Substitutions in a nanobody against a ribonuclease P protein

The target is the ribonuclease P protein component from an unclassified Achromatium.

Target sequence: MDTQKQLKFPKTARLRSKSEYQAVFSFSCKVVSHILIVFAKPNTHDSARLGLAISRRCSKLAVERNRIKRVLRQAFRLIRYQLPKLDLVVVCKPVASQVTNSVLSDAFLTQITKVCRRSCAELS

Starting nanobody, numbered sequentially along the chain: QVQLVESGGGLVQPGGSLRLSCAASGSNIRYRIMGWYRQAPGKQRELVAHIALVGGPNYADSVKGRFTISRDNAKNTVYLQMNSLKPEDTAVYYCNEGTRAYYPGGGYRPVAGSSWGQGTQVTVSS

Modelled complex:
């Protein structure tokens, strides 16, 4: 992206279809923590893209699922231009609904750093 | 809004060491690409080192092996450890927040409108 482009989370940086999510899950490249799991698959798009799989297994409360989504989208928006070309899917664990926004965003950034170092996440 | 304050410069003999610090406020450096640049009298400002969220630090060829960039996210501070200093390292050193990375076909460079510190003088002379 151009050095003058605003940091945004446009539709082109989102995974939208079930097939896109399934492709990432089937690639089986992931890192796991007690808060969340990050799956990754190399892509041929212009930048990293994010999908969120924040289900009722993470929290039965819609307000909590929406909070988790907001925190993760904001963190991704701020860093996405630093990332290699990966499709990323985040699955939250129940602990994610019990931690602060700061702890949640730190967990996300940590897992992003780890998954980007995995050999399975490198482009061929 | 973003303020970067450099410190740690000074006069040092060739072969000596200095550690520069860049304390940031108004921005969380964990989310940013941070860089050190330097400008000698009569020369253009040049990249010395930068550090990003992913990928290792990157260094100018002239300082590789002698300088180390690091950060302490808890203190919101970036460091430049400068060892084996030479007279040609004499310059004003600037901290920058906003160097761009992972641009296809591009390298690392400051973003227009990015934030700079006031600079700290490093003088290496016998």
């Amino acid at each position: 992206m151009d050095t003058q482009k605003q940091l945004k989370f446009p539709k082109t940086a989102r995974l939208r279809s079930k097939s896109e999510y399934q492709a990432v899950f089937s690639f089986s490249c992931k890192v796991v923590s007690h808060i969340l799991i990050v799956f990754a698959k190399p892509n041929t798009h212009d930048s990293a893209r994010l999908g969120l799989a924040i289900s009722r297994r993470c929290s039965k409360l819609a307000v909590e699922r929406n909070r988790i989504k907001r925190v993760l989208r904001q963190a991704f928006r701020l860093i996405r231009y630093q990332l290699p070309k990966l499709d990323l899917v985040v699955v939250c664990k129940p602990v994610a609904s019990q931690v602060t926004n700061s702890v949640l965003s730190d967990a996300f950034l940590t897992q992003i750093t780890k998954v980007c170092r995995r050999s399975c996440a490198e482009l061929s | 809004q973003v303020q970067l304050v450099e410190s740690g410069g000074g006069l040092v003999q060739p072969g000596g060491s200095l550690r520069l610090s860049c304390a940031a406020s108004g921005s969380n450096i964990r989310y940013r690409i941070m860089g050190w640049y330097r400008q000698a009298p009569g020369k253009q400002r040049e990249l010395v080192a930068h550090i990003a969220l992913v990928g290792g630090p990157n260094y100018a060829d002239s300082v590789k092996g002698r300088f180390t960039i690091s950060r302490d996210n808890a203190k919101n501070t970036v460091y430049l450890q400068m060892n084996s200093l030479k007279p040609e390292d004499t310059a004003v050193y600037y901290c920058n927040e906003g160097t761009r990375a992972y641009y296809p076909g591009g390298g690392y460079r400051p973003v227009a409108g990015s934030s700079w510190g006031q600079g700290t003088q490093v003088t290496v002379s016998s």

All structures and binding changes here are computed predictions, not observations.

Do G to A at position 98 and P to Y at position 104, both in CDR3, strengthen the starting binder's hold on the target?

Result: Yes, predicted binding strengthens, and this mutant becomes the current lead. Neither new residue touches the target steadily. Binder A101 gains a backbone hydrogen bond with target Y81, while binder R30 and L53 lose contacts. The benefit may come indirectly, through loop shape.

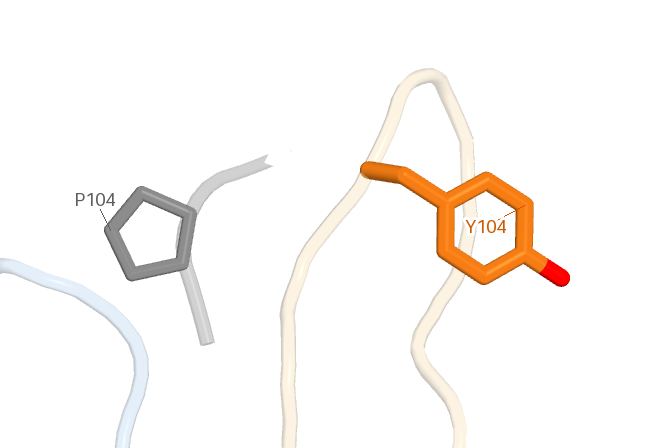
P to Y at position 104, with the old binder overlaid on the new pose and no target residue near enough to draw; close-ups show old side chains gray, new ones orange and target residues blue. Only one of the repeated predictions is pictured each time, with dashes for its possible hydrogen bonds; a bond that most other predictions lack is treated as absent in the text.

Is a mutant with A to Y at position 52 and R to Y at position 100 better, worse or the same as the current lead?

Result: Far worse, by prediction. In the lead, A52 in CDR2 grazes target Q82 and R100 in CDR3 rests against target Y81. The mutant has no reliable pose, and either ring could be responsible.

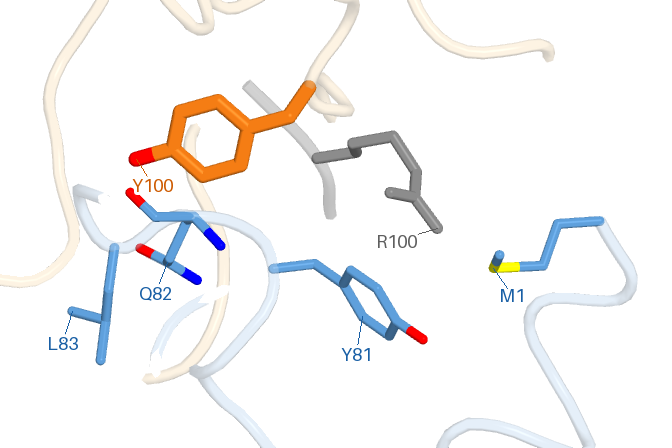
R to Y at position 100, overlaid on the earlier pose near target Y81, Q82 and L83.

What would you expect from Y to A at position 31 in CDR1 with G to E at position 55 in CDR2?

Result: Expect stronger binding; this becomes the current lead. Y31 lay against target L78, I79 and L109, whereas A31 keeps only the backbone hydrogen bond to target Q82. Binder R30 now reaches target L109 and T110, and binder L53 regains target I79, so removing the ring may let neighbors settle closer. E55 brushes target R117, a complementary charge. Neither substitution can be credited alone.

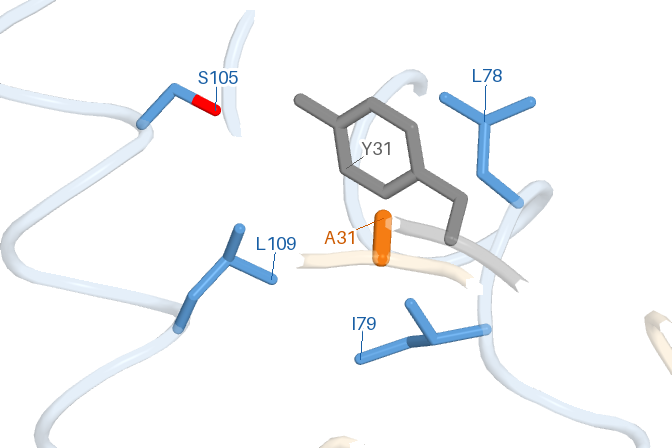
Y to A at position 31, beside target L78, I79 and L109.

Do A to P at position 52 and Y to G at position 108 strengthen binding?

Result: No, predicted binding is far weaker, with no dependable pose. Glycine removes the CDR3 side chain that hydrogen-bonded to the target Q82 backbone, and proline may distort CDR2. Either could matter.

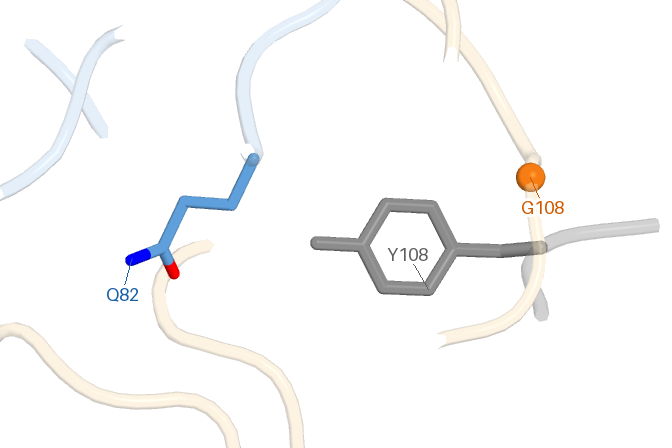
Y to G at position 108, overlaid on the earlier pose near target Q82.

How does E to T at position 55 compare with the current lead?

Result: It is predicted to be far worse, and no convincing complex forms. E55 only brushes target R117, so direct contact explains little. Attraction between their opposite charges may be what threonine lacks.

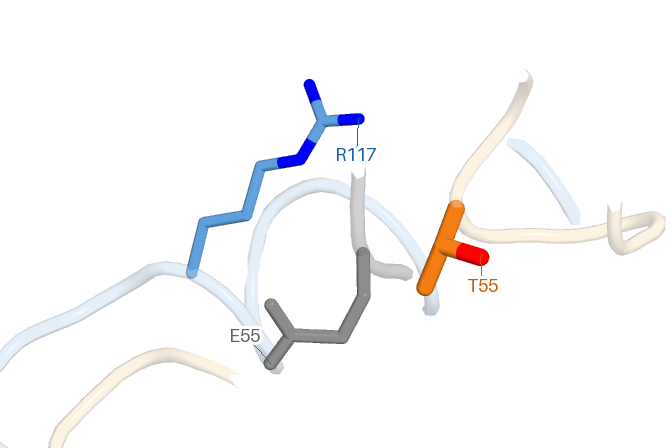
E to T at position 55, near target R117.

What should happen with G to F at position 56 and Y to F at position 108?

Result: Expect much weaker binding. The model cannot place this mutant reliably. F108 lacks the hydroxyl for bonding to the target Q82 backbone, while F56 puts bulk where glycine just reached target R117. The two effects cannot be separated.

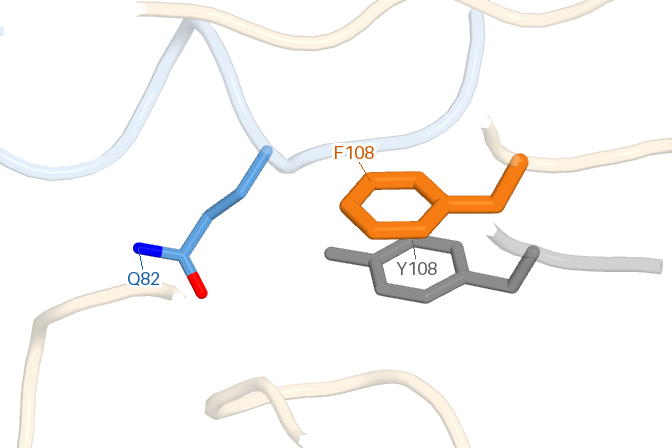
Y to F at position 108, near target Q82.

Does A to L at position 52, on its own, strengthen binding?

Result: No, computed binding falls sharply, leaving no trustworthy pose. Alanine sits at the edge of target Q82. Together with the tyrosine and proline mutants, this suggests that the position tolerates little beyond a methyl group.

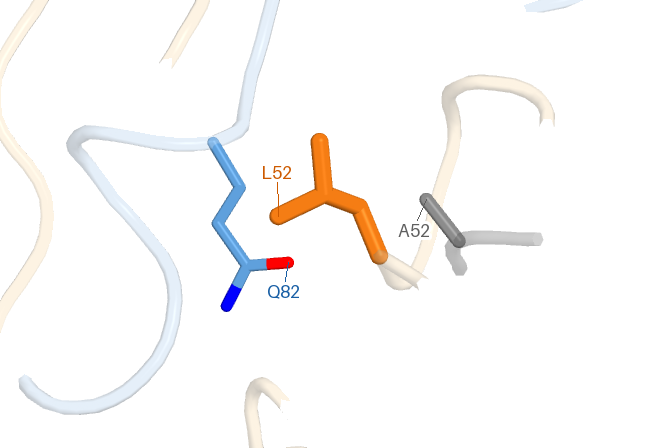
A to L at position 52, near target Q82.

Is R to F at position 100 better, worse or the same as the current lead?

Result: Far worse in the model. The ring keeps arginine's contact with target Y81 and adds target Q82, but the binder shifts. Its A101 and L53 lose backbone hydrogen bonds to target Y81 and T113, and its V54 leaves target L83. The new contacts apparently do not compensate.

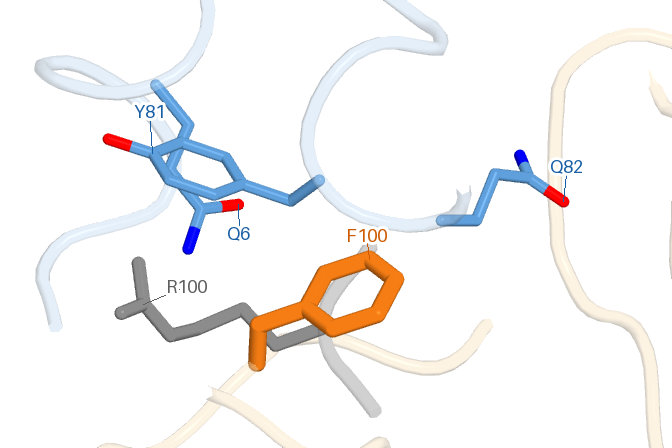
R to F at position 100 near target Y81 and Q82, with the old binder overlaid on the new pose.

What would you expect from L to Y at position 53 with T to E at position 99?

Result: Expect far weaker binding, with no credible pose. L53 in CDR2 fits against the hydrophobic target residues I79 and L109, where tyrosine may be too large. E99 also adds a charge where threonine skimmed target Y81 and Q82, so the cause is uncertain.

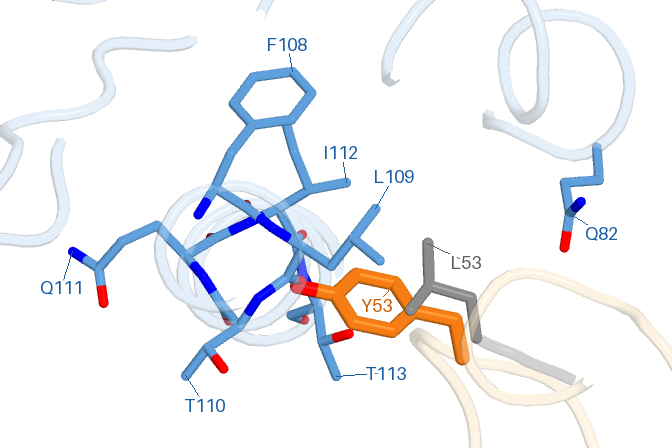
L to Y at position 53, overlaid on the earlier pose near target Q82, L109 and T113.

Do R to N at position 32 and I to V at position 33 strengthen binding?

Result: No, predicted binding is much weaker and the placement is unreliable. In the lead's CDR1, R32 lightly touches target L78 and Q82, and I33 leans on Q82. Both replacements are shorter and may fall short of this surface.

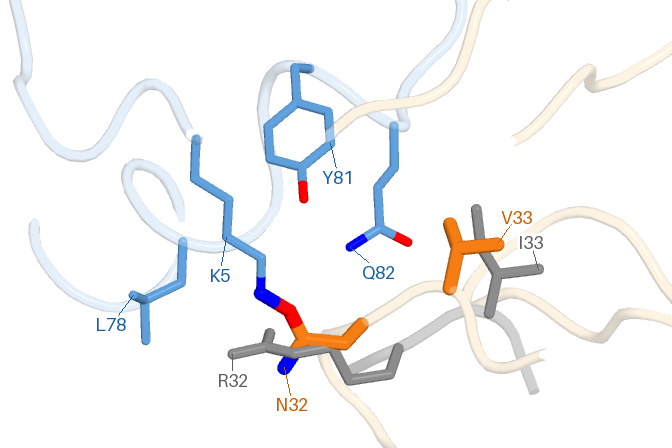
R to N at position 32 and I to V at position 33, near target L78, Y81 and Q82.

How does R to E at position 30 compare with the current lead?

Result: It is computed to be far worse. R30 forms a salt bridge with target D106, lies against L109 and hydrogen-bonds to T110. Glutamate loses all three, probably repelled by D106, and meets target L78 and Q82 in a shifted pose. Binder L53 and V54 also lose their hold on target L109 and C116, respectively.

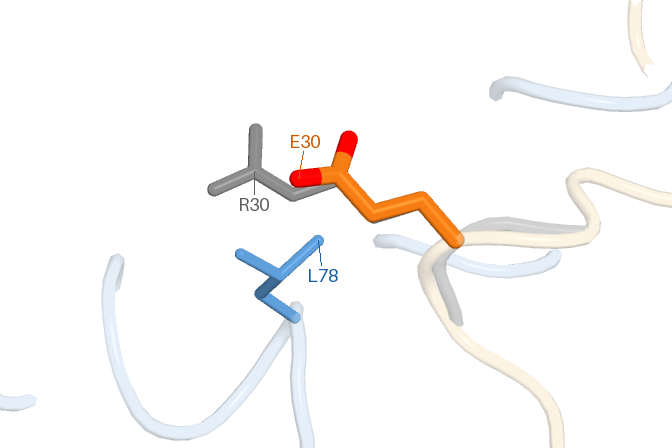
R to E at position 30 near target L78, with the old binder overlaid on the new pose.

What should happen with L to M at position 53?

Result: Expect much weaker binding, without a reliable pose. Methionine is hydrophobic too, but longer and unbranched. Considered alongside tyrosine, it suggests that the patch at target I79 and L109 favors leucine's particular shape.

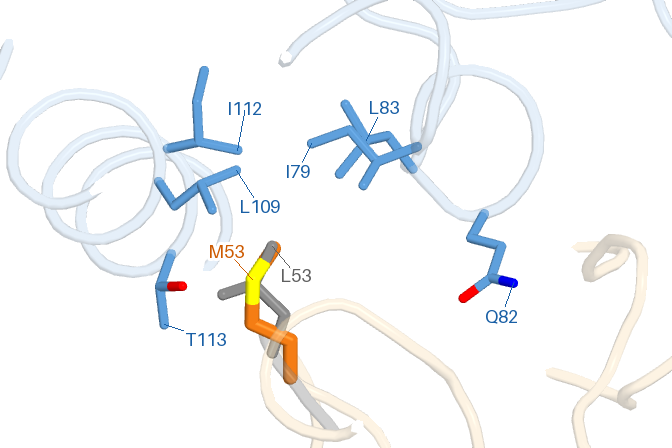
L to M at position 53, near target I79, L109 and T113.

Does R to L at position 100 strengthen binding?

Result: No, modelled binding is far weaker. Leucine still touches target Y81, but the binder shifts and loses the same contacts as with phenylalanine. Arginine's charge or reach may help maintain the lead's arrangement.

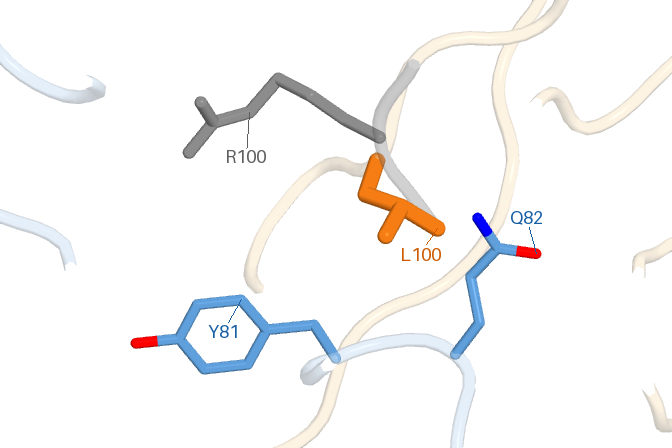
R to L at position 100 near target Y81 and Q82, with the old binder overlaid on the new pose.

Is a mutant with V to W at position 54 and Y to N at position 108 better, worse or the same?

Result: Worse, by prediction. Tryptophan keeps valine's contacts with target C116 and R117, trades L83 for P84 and T113, and bonds to the Q82 backbone. N108 has no lasting contact, however, and the shifted binder loses the bond from its A101 to target Y81. Either substitution could be at fault.

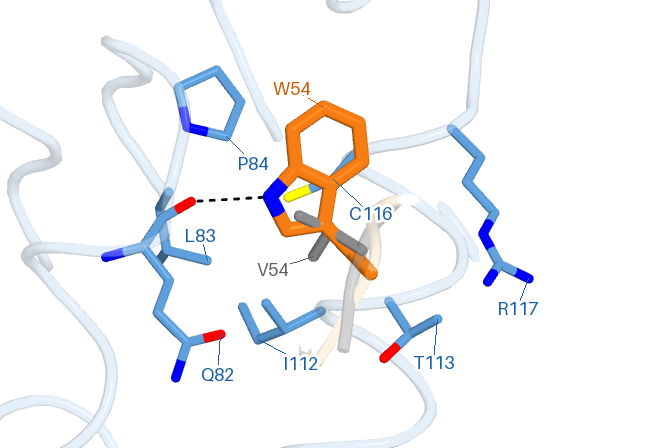
V to W at position 54, near target P84, T113, C116 and R117.

What would you expect from R to F at position 100 with Y to Q at position 103?

Result: Expect weaker binding. F100 again lies against target Y81 and Q82 in a shifted pose, while Q103 gives up tyrosine's contact with target P84. The loss is milder than with F100 alone, which the contacts do not explain.

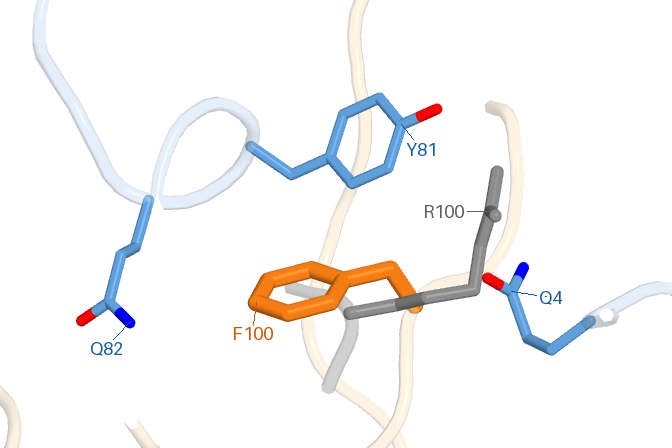
R to F at position 100 beside target Y81 and Q82, with the old binder overlaid on the new pose.

Do E to F at position 55 and P to Y at position 110 strengthen binding?

Result: No, predicted binding drops steeply, and no dependable pose emerges. The negative charge near target R117 is gone. P110 had no lasting target contact, but replacing it could reshape CDR3.

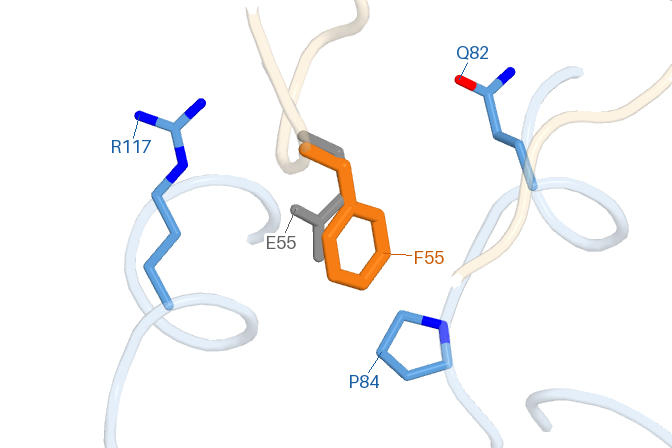
E to F at position 55, overlaid on the earlier pose near target Q82, P84 and R117.

How does E to W at position 55 with Y to M at position 103 compare with the current lead?

Result: Far worse in the model. W55 rests on target Q82 and bonds to its backbone, but binder Y108 loses its own bond there. M103 only skims target P84, and binder L53 and A101 lose contacts with target I79 and Y81. Though not isolated here, the loss of glutamate again accompanies a large decline.

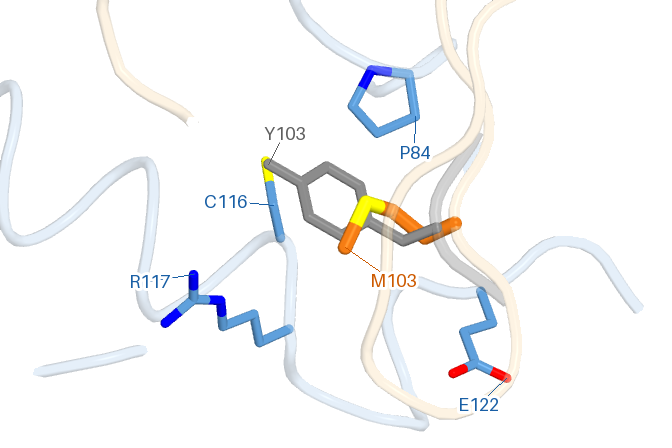
Y to M at position 103 near target P84, C116 and R117, with the old binder overlaid on the new pose.

What would you expect from Y to H at position 108?

Result: Expect stronger binding; this becomes the current lead. Histidine keeps the hydrogen bond to the target Q82 backbone and also packs against that residue. Binder R32 gains a bond to the target L78 backbone and settles against L78 and Y81. Some contacts go, including binder R100 with target Y81 and binder V54 with target L83. A smaller ring that still donates a hydrogen bond may allow a closer fit.

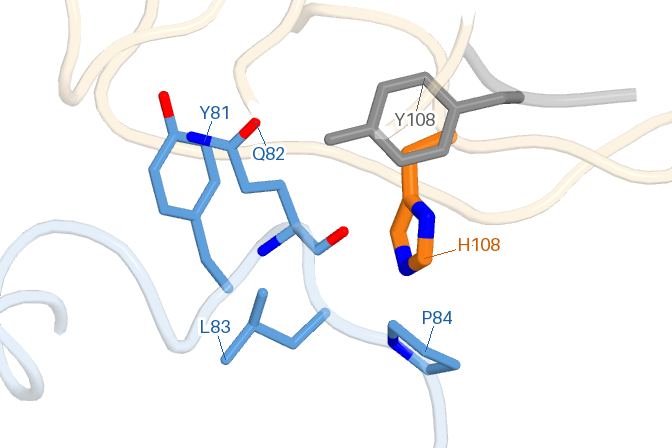
Y to H at position 108 near target Y81, Q82, L83 and P84, with the old binder overlaid on the new pose.

This mutant is the best overall, with a confidently modelled interface and far stronger predicted binding than the start. It carries Y to A at position 31, G to E at position 55, G to A at position 98, P to Y at position 104 and Y to H at position 108.

Final sequence: QVQLVESGGGLVQPGGSLRLSCAASGSNIRARIMGWYRQAPGKQRELVAHIALVEGPNYADSVKGRFTISRDNAKNTVYLQMNSLKPEDTAVYYCNEATRAYYYGGGHRPVAGSSWGQGTQVTVSS

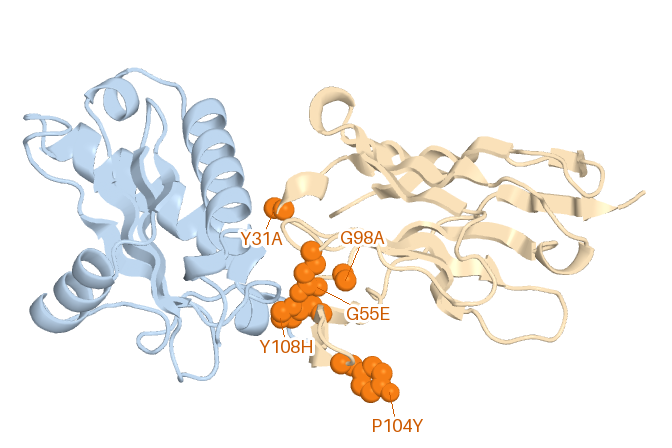
The final complex, with the target pale blue, the binder pale orange and side chains that differ from the start as orange spheres.

The predictions favor a binder that surrounds target Y81 and Q82 with backbone hydrogen bonds and close packing, drawing on binder A31, R32, I33, A98, A101 and a compact donor ring at position 108. They favor arginine at binder position 30 for target D106, leucine at 53 for target I79 and L109, and valine at 54 for target C116. Glutamate at 55, near target R117, and a small side chain at 52 also appear to suit this surface.

They argue against a negative charge at binder position 30, larger residues at 52, methionine at 53, neutral substitutes for E55 and hydrophobic replacements for R100. In these models, an added contact is a poor trade when it displaces the rest of the interface.